Antibody substitutions at the surface of a DtxR-type protein

An arginine sits beside a lysine at one edge of a site otherwise rich in glutamates. That site belongs to a bacterial HTH DtxR-type domain-containing protein, the target here for an antibody Fv. All structures and changes in binding are computed, and none is measured.

Target sequence: MNNNSTTESSENYLETILMLSKRLPVVRSVDIANELDFKKSSVSIAMKNLREKDYITVTDAGFIYLTDAGRRIAEMIYERHEFLSAWLVSLGVDEETATEDACKIEHVISKDSFEAIKNFVRNS

Starting antibody: VH: QVQLQQSGPRLVRPSQTLSLTCAISGDSVNKKRIAWSWIRQSPSRGLEWLGRTYYKSSWRNDYAVSVKSRITVNPDTSRNQFTLQLNSVTPEDTALYYCARALGRRNYLLFFLDYWGQGTLVTVSS VL: QSALTQPASVSGSPGQSITISCTGTSSDVNNEIIVSWYQQHPDKAPKVLLYENSIRRSGVSSRFSGSKSGNTASLTISGLQAEDQADYHCSSDIELRTIVFGGGTKLTVL

Folding the sequences together gives this model.
């Protein structure tokens, strides 16, 4: 087995850090735990793992920043959500269902499949 | 289809508590990724978001700074509704009050208000 | 005192395109503007047209589109029609867990 550094849990954390960074001057583990409603111990372990994979940095003050690699993953997930939810709504799916389904699809779809869907919708 | 039906008094005297109720049909007040919000509108202030309640492992509230010391928003799961209480009102609290459902992304960010109640004009005067 | 600035009014003729802006504070470089747009006819509750800057609500005409550039979001209405005459509001969650509205824009169709 190849343990790819990207999993659904890791992708959720990275997207959360990206979204919080748009709202807060700095992002800390407590902000992530509050947003995801996870135990602080679980978030601490996840942040350690993401730091070891070079997806984030953590300052001595506990401020969390995305690296270029972490940001690329976070932005990929953010884009997938935005596109898939908009596409589902355009097909007549209500906003609540479209958001929920986009949240599921964004983590499991391959890059090739996502790009094929984007190209199809853009040329339609 | 989600519908929000408001009720409550239309006249409140200064220093009293403004209380409004928003009854929900077609949805549940404790539904995840949903927040239940109060907004008011007046000619001088336009639309003003007041606060919200939502369930996230426990009930949580967020309130606008301008009213934080006077506002309470409470859910009622048994009646499938939520309420606004605004204490110590003054004539500046005269406004058209709306309840609304807020739909957010999975992390309770990027909320937008997709269903609104009909509005209740509340006048605060002696 | 809104953190989101909209023009007070905009006008256009039937068939034209118009744009309504919504600008956050320029000193807030850590915040990327992300807004929702609401249409409000007289004596009616607002209804959402767009969210996350550009995603149209189900049933909203493709004549309504949204974009952003830097700290300014824009709502564009193409093929302007008489029924588009209304107030238009932007909103954002500029700070975590709070929502603010812009001051609103009255669109007149001449």
């Amino acid at each position: 087995m190849n343990n790819n550094s990207t999993t659904e849990s890791s992708e959720n954390y990275l997207e959360t850090i990206l979204m919080l960074s748009k709202r807060l001057p700095v992002v800390r583990s407590v902000d992530i735990a509050n947003e995801l409603d996870f135990k602080k111990s679980s978030v601490s372990i996840a942040m350690k793992n993401l730091r070891e994979k070079d997806y984030i940095t953590v300052t001595d003050a506990g401020f969390i920043y995305l690296t270029d690699a972490g940001r690329r993953i976070a932005e990929m997930i953010y884009e997938r959500h935005e596109f898939l939810s908009a596409w589902l709504v355009s097909l007549g799916v209500d906003e609540e269902t479209a958001t929920e389904d986009a949240c599921k699809i964004e983590h499991v779809i391959s890059k090739d499949s996502f790009e094929a869907i984007k190209n199809f919708v853009r040329n339609s | 289809q989600v519908q929000l039906q408001q009720s409550g008094p239309r006249l409140v005297r200064p220093s009293q508590t403004l209380s409004l109720t928003c009854a929900i049909s077609g949805d549940s007040v404790n539904k995840k990724r949903i927040a239940w919000s109060w907004i008011r509108q007046s000619p001088s202030r336009g639309l003003e978001w007041l606060g919200r309640t939502y369930y996230k492992s426990s009930w949580r509230n967020d309130y606008a700074v301008s009213v934080k010391s006077r506002i309470t928003v409470n859910p009622d799961t048994s009646r499938n509704q939520f309420t606004l209480q605004l204490n110590s009102v003054t004539p500046e609290d005269t406004a058209l009050y709306y309840c609304a459902r807020a739909l957010g992304r999975r992390n309770y960010l990027l909320f937008f208000l997709d269903y609104w109640g009909q509005g209740t004009l509340v006048t605060v005067s002696s | 005192q809104s953190a989101l600035t909209q023009p007070a009014s905009v006008s256009g003729s039937p068939g034209q395109s118009i744009t309504i802006s919504c600008t956050g504070t320029s000193s807030d470089v850590n915040n990327e503007i992300i807004v929702s747009w609401y249409q409000q006819h007289p004596d009616k509750a607002p209804k959402v047209l767009l969210y996350e800057n550009s995603i149209r609500r189900s049933g909203v005409s493709s004549r309504f589109s949204g974009s952003k550039s830097g700290n300014t979001a824009s709502l564009t209405i193409s093929g302007l029609q008489a029924e588009d005459q209304a107030d238009y509001h932007c909103s954002s969650d500029i700070e975590l867990r709070t929502i603010v509205f812009g001051g609103g824009t009255k669109l007149t169709v001449l």

Antibody residues are marked HC (heavy chain) or LC (light chain) and numbered sequentially along each chain; unmarked residues belong to the target. Each mutant is compared with the parent sequence, the best design so far, and its substitutions are carried forward only where stated.

1. Q: What does LC D28N/E95G/L96I do? A: Predicted binding is essentially unchanged. LC I96 keeps the leucine's contact with L24 but loses L20. LC position 28 has no steady partner before or after, and LC position 95 only grazes R23, so removing these two acids breaks no salt bridge of theirs.

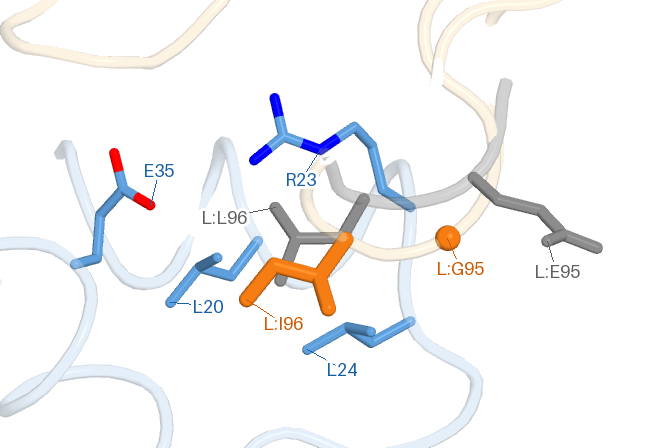
LC L96I/E95G near L20, R23 and L24, with old side chains gray, new ones orange and target residues blue. In every panel, a dashed line is a polar contact in that particular model; a bond that most other predictions lack is treated as absent in the text.

2. Q: How does HC N107P with LC D28N/N31F fare? A: Predicted affinity increases greatly, and this mutant becomes the parent sequence. LC N28, unlike the aspartate, hydrogen-bonds to the backbone of S21, K22 and L24, while LC F31 brushes K22 and R23. HC P107 gives up a hydrogen bond to T16. An amide can donate hydrogen bonds to carbonyls exposed at a helix end, but LC N28 made none in mutant 1, so it may need its new companions.

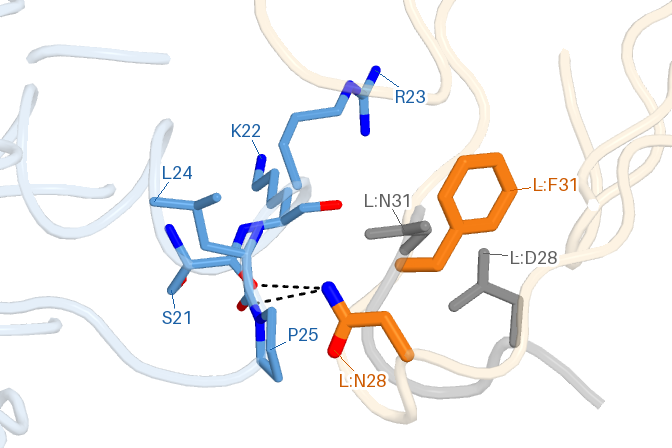
LC D28N/N31F beside the target stretch from S21 to P25.

3. Q: What follows from HC K56R/D114L? A: Predicted binding is improved, and both substitutions join the parent sequence. HC R56 still rests against D37, with its hydrogen bonds moving from the backbone of N34 and E35 to that of E35 and L36. HC L114 lies against E95, where the aspartate had no steady contact. Removing an acid near this glutamate may also help.

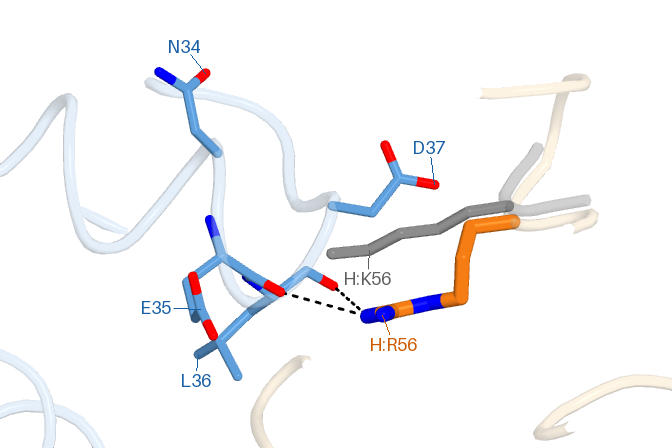
HC K56R with N34, E35, L36 and D37.

4. Q: What about LC E32Q/I55E? A: Predicted affinity decreases sharply. LC Q32 still touches K22 but cannot form the salt bridge. LC E55 trades the isoleucine's packing against S85 and A86 for a hydrogen bond to S85 and a place beside E82. Both changes in charge look unfavorable.

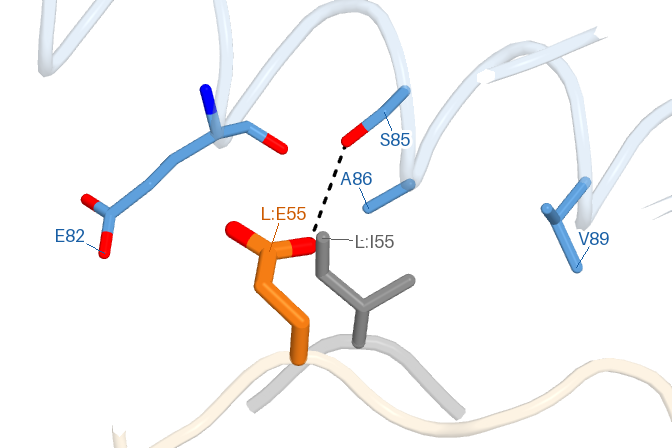
LC I55E among E82, S85, A86 and V89.

5. Q: What is the effect of HC R60H with LC Y51N? A: Predicted binding is greatly reduced. HC H60 hydrogen-bonds to D37 instead of the N34 backbone, and LC N51 loses the tyrosine's contact with E95, probably because it is too short.

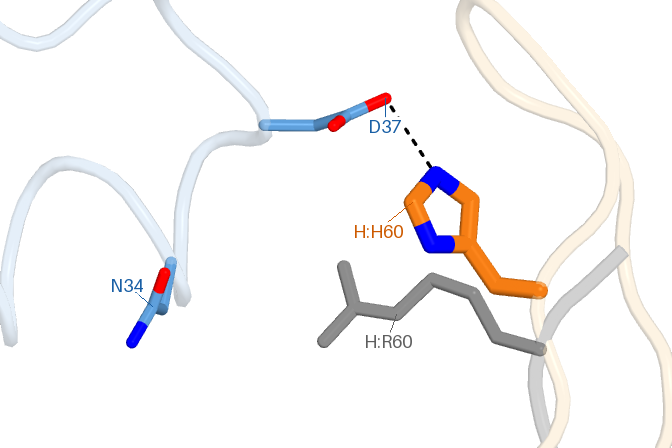
HC R60H near N34 and D37.

6. Q: How does HC F111Y with LC F31Y/D93Q compare? A: Predicted affinity decreases. HC position 111 makes no lasting contact either way. The likelier cost is at R23: LC Y31 only skims it, where the phenylalanine packed against it, and LC Q93 keeps its backbone hydrogen bond but loses the salt bridge.

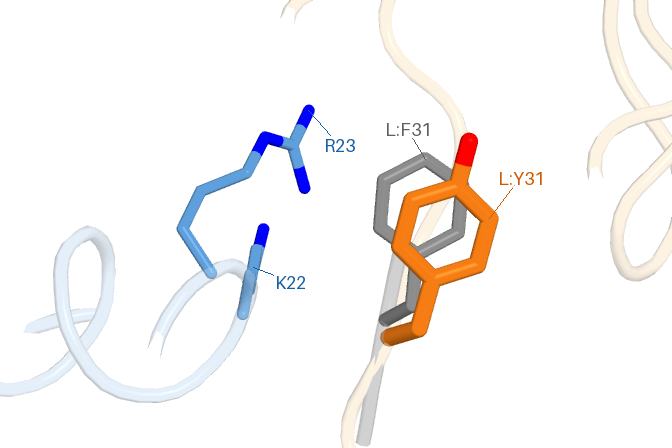
LC F31Y beside K22 and R23.

7. Q: What happens with HC L103K/L109K and LC F31Q? A: There is a large decrease in predicted affinity. HC K103 gains a salt bridge to E100 but leaves E95, and HC K109 merely keeps the existing E35 contacts. LC Q31 loses the packing against R23, while HC K31 loses its bridge to E96. Extra positive charge apparently does not offset these losses.

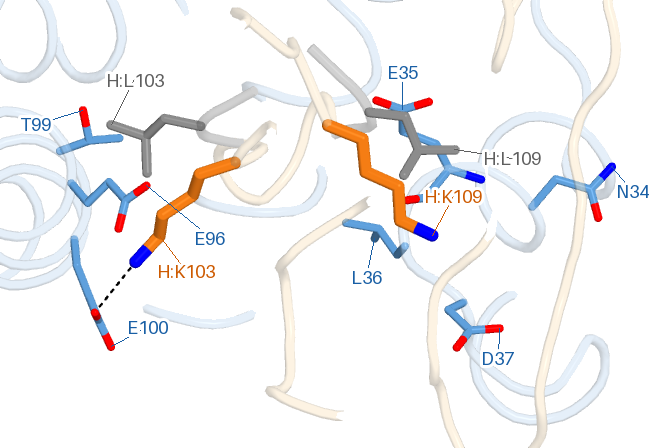
HC L103K/L109K with E35, E96, T99 and E100.

8. Q: What does HC R33H/L103E change? A: Predicted binding is reduced. HC H33 loses the arginine's salt bridge to E100. HC E103 hydrogen-bonds to the E96 backbone but no longer touches E95. Both substitutions make the antibody more negative opposite an acidic helix, a plausible penalty.

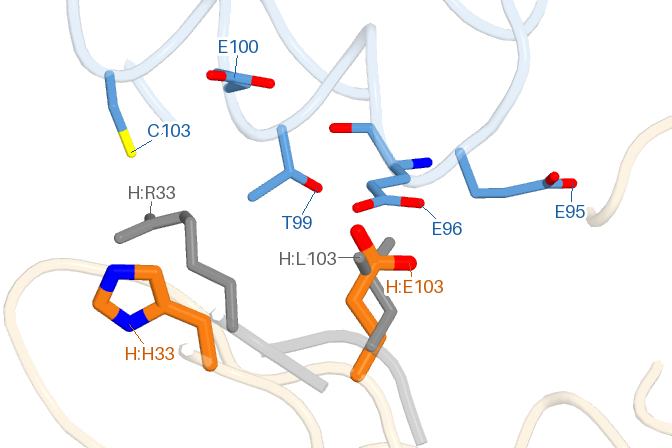
HC R33H/L103E facing E95, E96, T99 and E100.

9. Q: What comes of LC F31Y/D93Y/R97D? A: Predicted affinity decreases. Neither tyrosine maintains its predecessor's hold on R23, so packing and a salt bridge both go. LC D97 replaces a salt bridge to E35 with two neighboring negative charges, which probably repel.

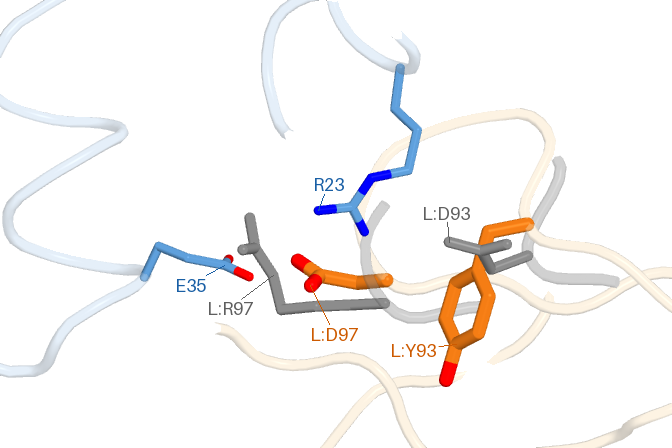
LC D93Y/R97D with R23 and E35.

10. Q: How does HC Y108N with LC I34Y/D93Q perform? A: Predicted binding is strongly reduced. HC Y108 spans E15, T16, M19 and E35 and hydrogen-bonds to E15, whereas the small asparagine reaches only E35 and L36. LC Y34 preserves contact with M19, and LC Q93 offers R23 a hydrogen bond without a charge. The lost ring and lost salt bridge may both matter.

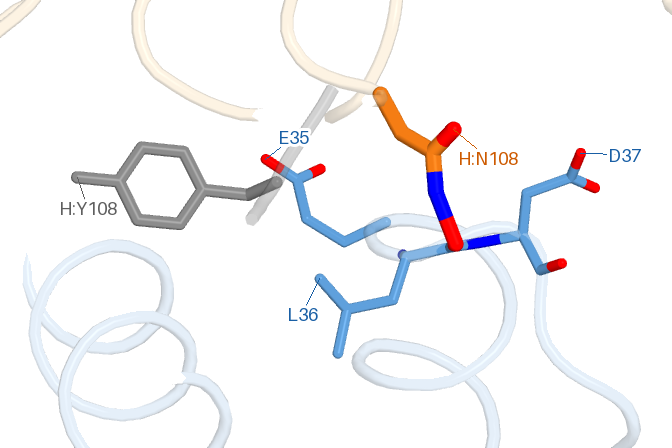
HC Y108N near E35, L36 and D37, with the old binder laid onto the new pose.

11. Q: What about HC P107F with LC N28D/F31N? A: Predicted affinity decreases steeply. HC F107 keeps the proline's contact with N12 but loses L36. The LC substitutions restore the starting residues, removing the hydrogen bonds to the S21, K22 and L24 backbone and the packing against R23. This agrees with mutant 2, though again the three positions change together.

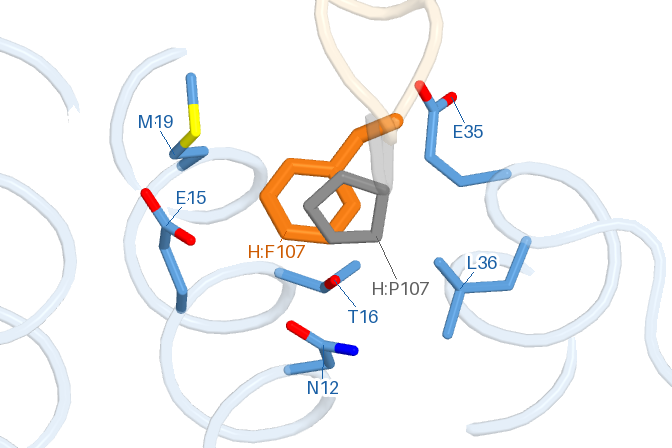
HC P107F among N12, E15, T16 and L36.

12. Q: What does LC E32Y/R57N do? A: Predicted binding is much reduced. LC Y32 still leans on K22 but loses that salt bridge and the backbone hydrogen bond to R23. LC N57 scarcely reaches E95, which the arginine paired with. Neutral side chains seem poor replacements for these opposite charges.

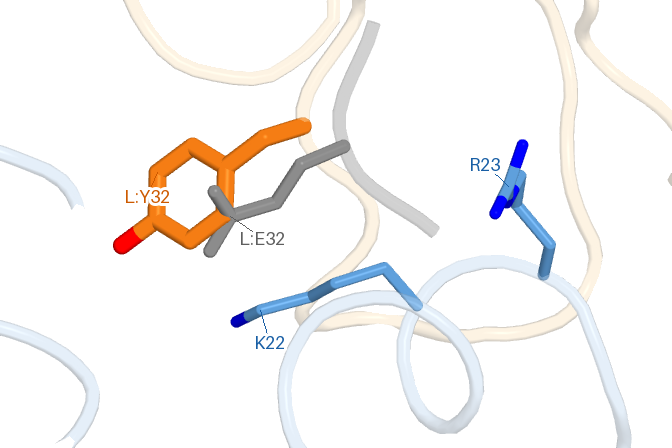
LC E32Y next to K22 and R23.

13. Q: How does LC Y51R/I94Q/L96D turn out? A: Predicted affinity decreases greatly. LC R51 adds a salt bridge to E95 and a hydrogen bond to T99, while LC position 94 stays marginal. However, LC D96 abandons L20, R23 and L24, and nearby LC contacts with K22 and R23 also lapse. Placing an acid at this leucine patch is a likely cost.

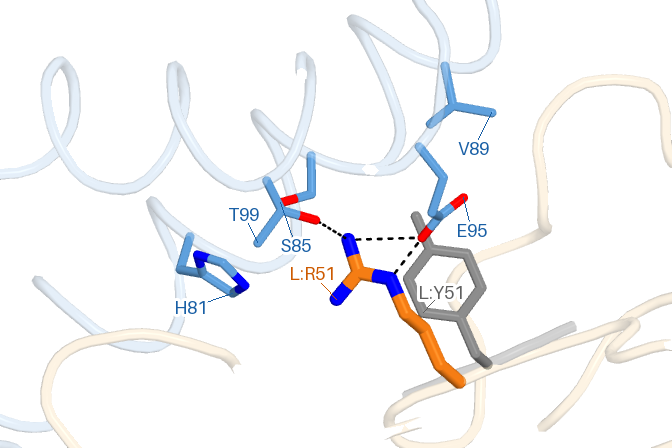
LC Y51R with V89, E95 and T99.

14. Q: What results from HC L103F with LC N30G/D93P? A: Predicted binding is sharply reduced. HC F103 keeps E95 and E96 and adds T99, and LC G30 remains peripheral. LC P93 touches R23 without the salt bridge, and HC R106 loses E100 and C103. With other contacts gained, these losses do not clearly explain so large a drop.

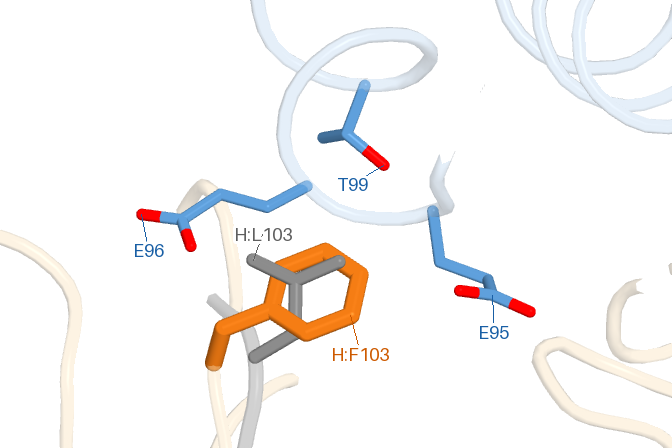
HC L103F beside E95, E96 and T99.

15. Q: What is the effect of LC F31R/E32R/S54G? A: A large decrease in predicted affinity follows. LC R32 puts a positive charge beside K22 in place of a salt bridge, LC R31 loses the packing against R23, and LC N28 loses its hydrogen bonds. Repulsion probably unsettles this loop. LC position 54 stays out of contact.

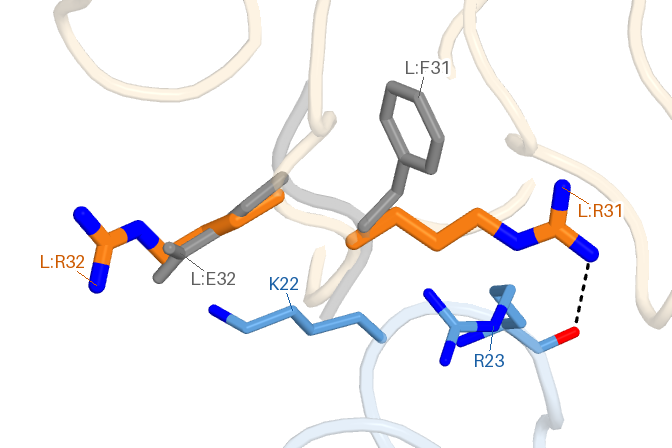
LC F31R/E32R opposite K22 and R23.

16. Q: How does HC P107L/Y108N with LC Y51A fare? A: Predicted binding is greatly reduced. HC L107 exchanges N12 for E35. HC N108 hydrogen-bonds to N34 and E35 but leaves E15, T16 and M19, and LC A51 no longer reaches E95. The new contacts seem unable to replace two tyrosine rings.

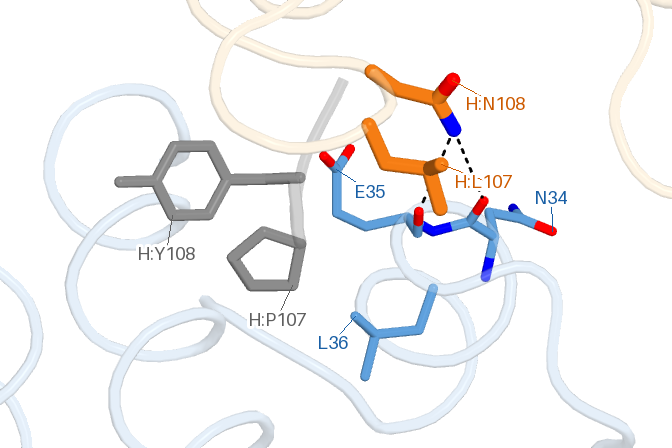
HC P107L/Y108N near N34, E35 and L36, with the old binder superimposed on the new pose.

17. Q: What happens with HC R60S/Y108Q/L114N? A: Predicted affinity decreases. HC S60 loses the hydrogen bond to the N34 backbone. HC Q108 picks one up there but gives up E15, T16 and M19, and HC N114 swaps packing against E95 for a hydrogen bond. Polar contacts appear not to repay the lost packing.

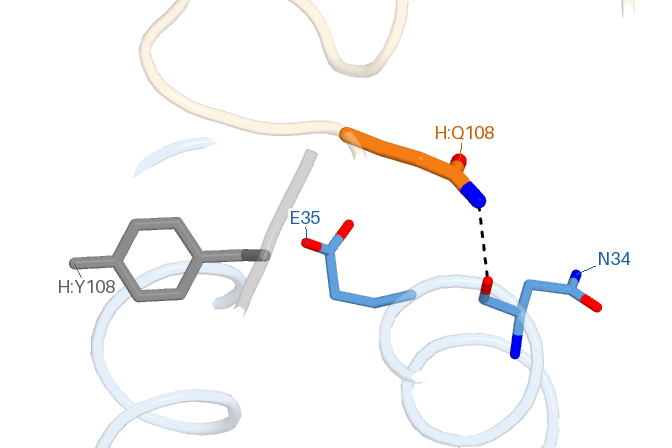
HC Y108Q near N34 and E35, with the old binder laid onto the new pose.

The best design overall is mutant 3, which carries HC K56R/N107P/D114L and LC D28N/N31F. Its predicted binding is greatly improved over the start, and its interface is modelled with confidence.

Final antibody: VH: QVQLQQSGPRLVRPSQTLSLTCAISGDSVNKKRIAWSWIRQSPSRGLEWLGRTYYRSSWRNDYAVSVKSRITVNPDTSRNQFTLQLNSVTPEDTALYYCARALGRRPYLLFFLLYWGQGTLVTVSS VL: QSALTQPASVSGSPGQSITISCTGTSSNVNFEIIVSWYQQHPDKAPKVLLYENSIRRSGVSSRFSGSKSGNTASLTISGLQAEDQADYHCSSDIELRTIVFGGGTKLTVL

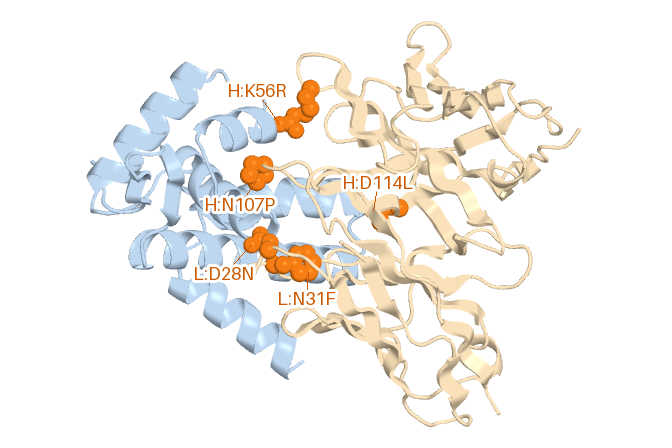
The final complex, with the target pale blue, the binder pale orange and side chains that differ from the start as orange spheres.

What does this target want from a binder? Substitutions always came in groups, so preferences at single positions are inferences. At the basic edge, the predictions favor acids at LC 32 and LC 93 for K22 and R23, an amide at LC 28 for the neighboring backbone, phenylalanine at LC 31 against R23, and leucine or isoleucine at LC 96 against L24.

In the middle of the site, they favor proline at HC 107, a tyrosine at HC 108 spanning E15, T16, M19 and E35, and arginines at HC 56, HC 60 and LC 97 around N34 to D37. Along the acidic helix, they favor arginines at LC 57 and HC 33 for E95 and E100, with HC L103, HC L114 and LC Y51 covering E95.

The predictions disfavor like charges beside K22, E35 or E82, small replacements for the contacting tyrosines, and charged or polar residues in place of the packing leucines, even where a new salt bridge or hydrogen bond forms.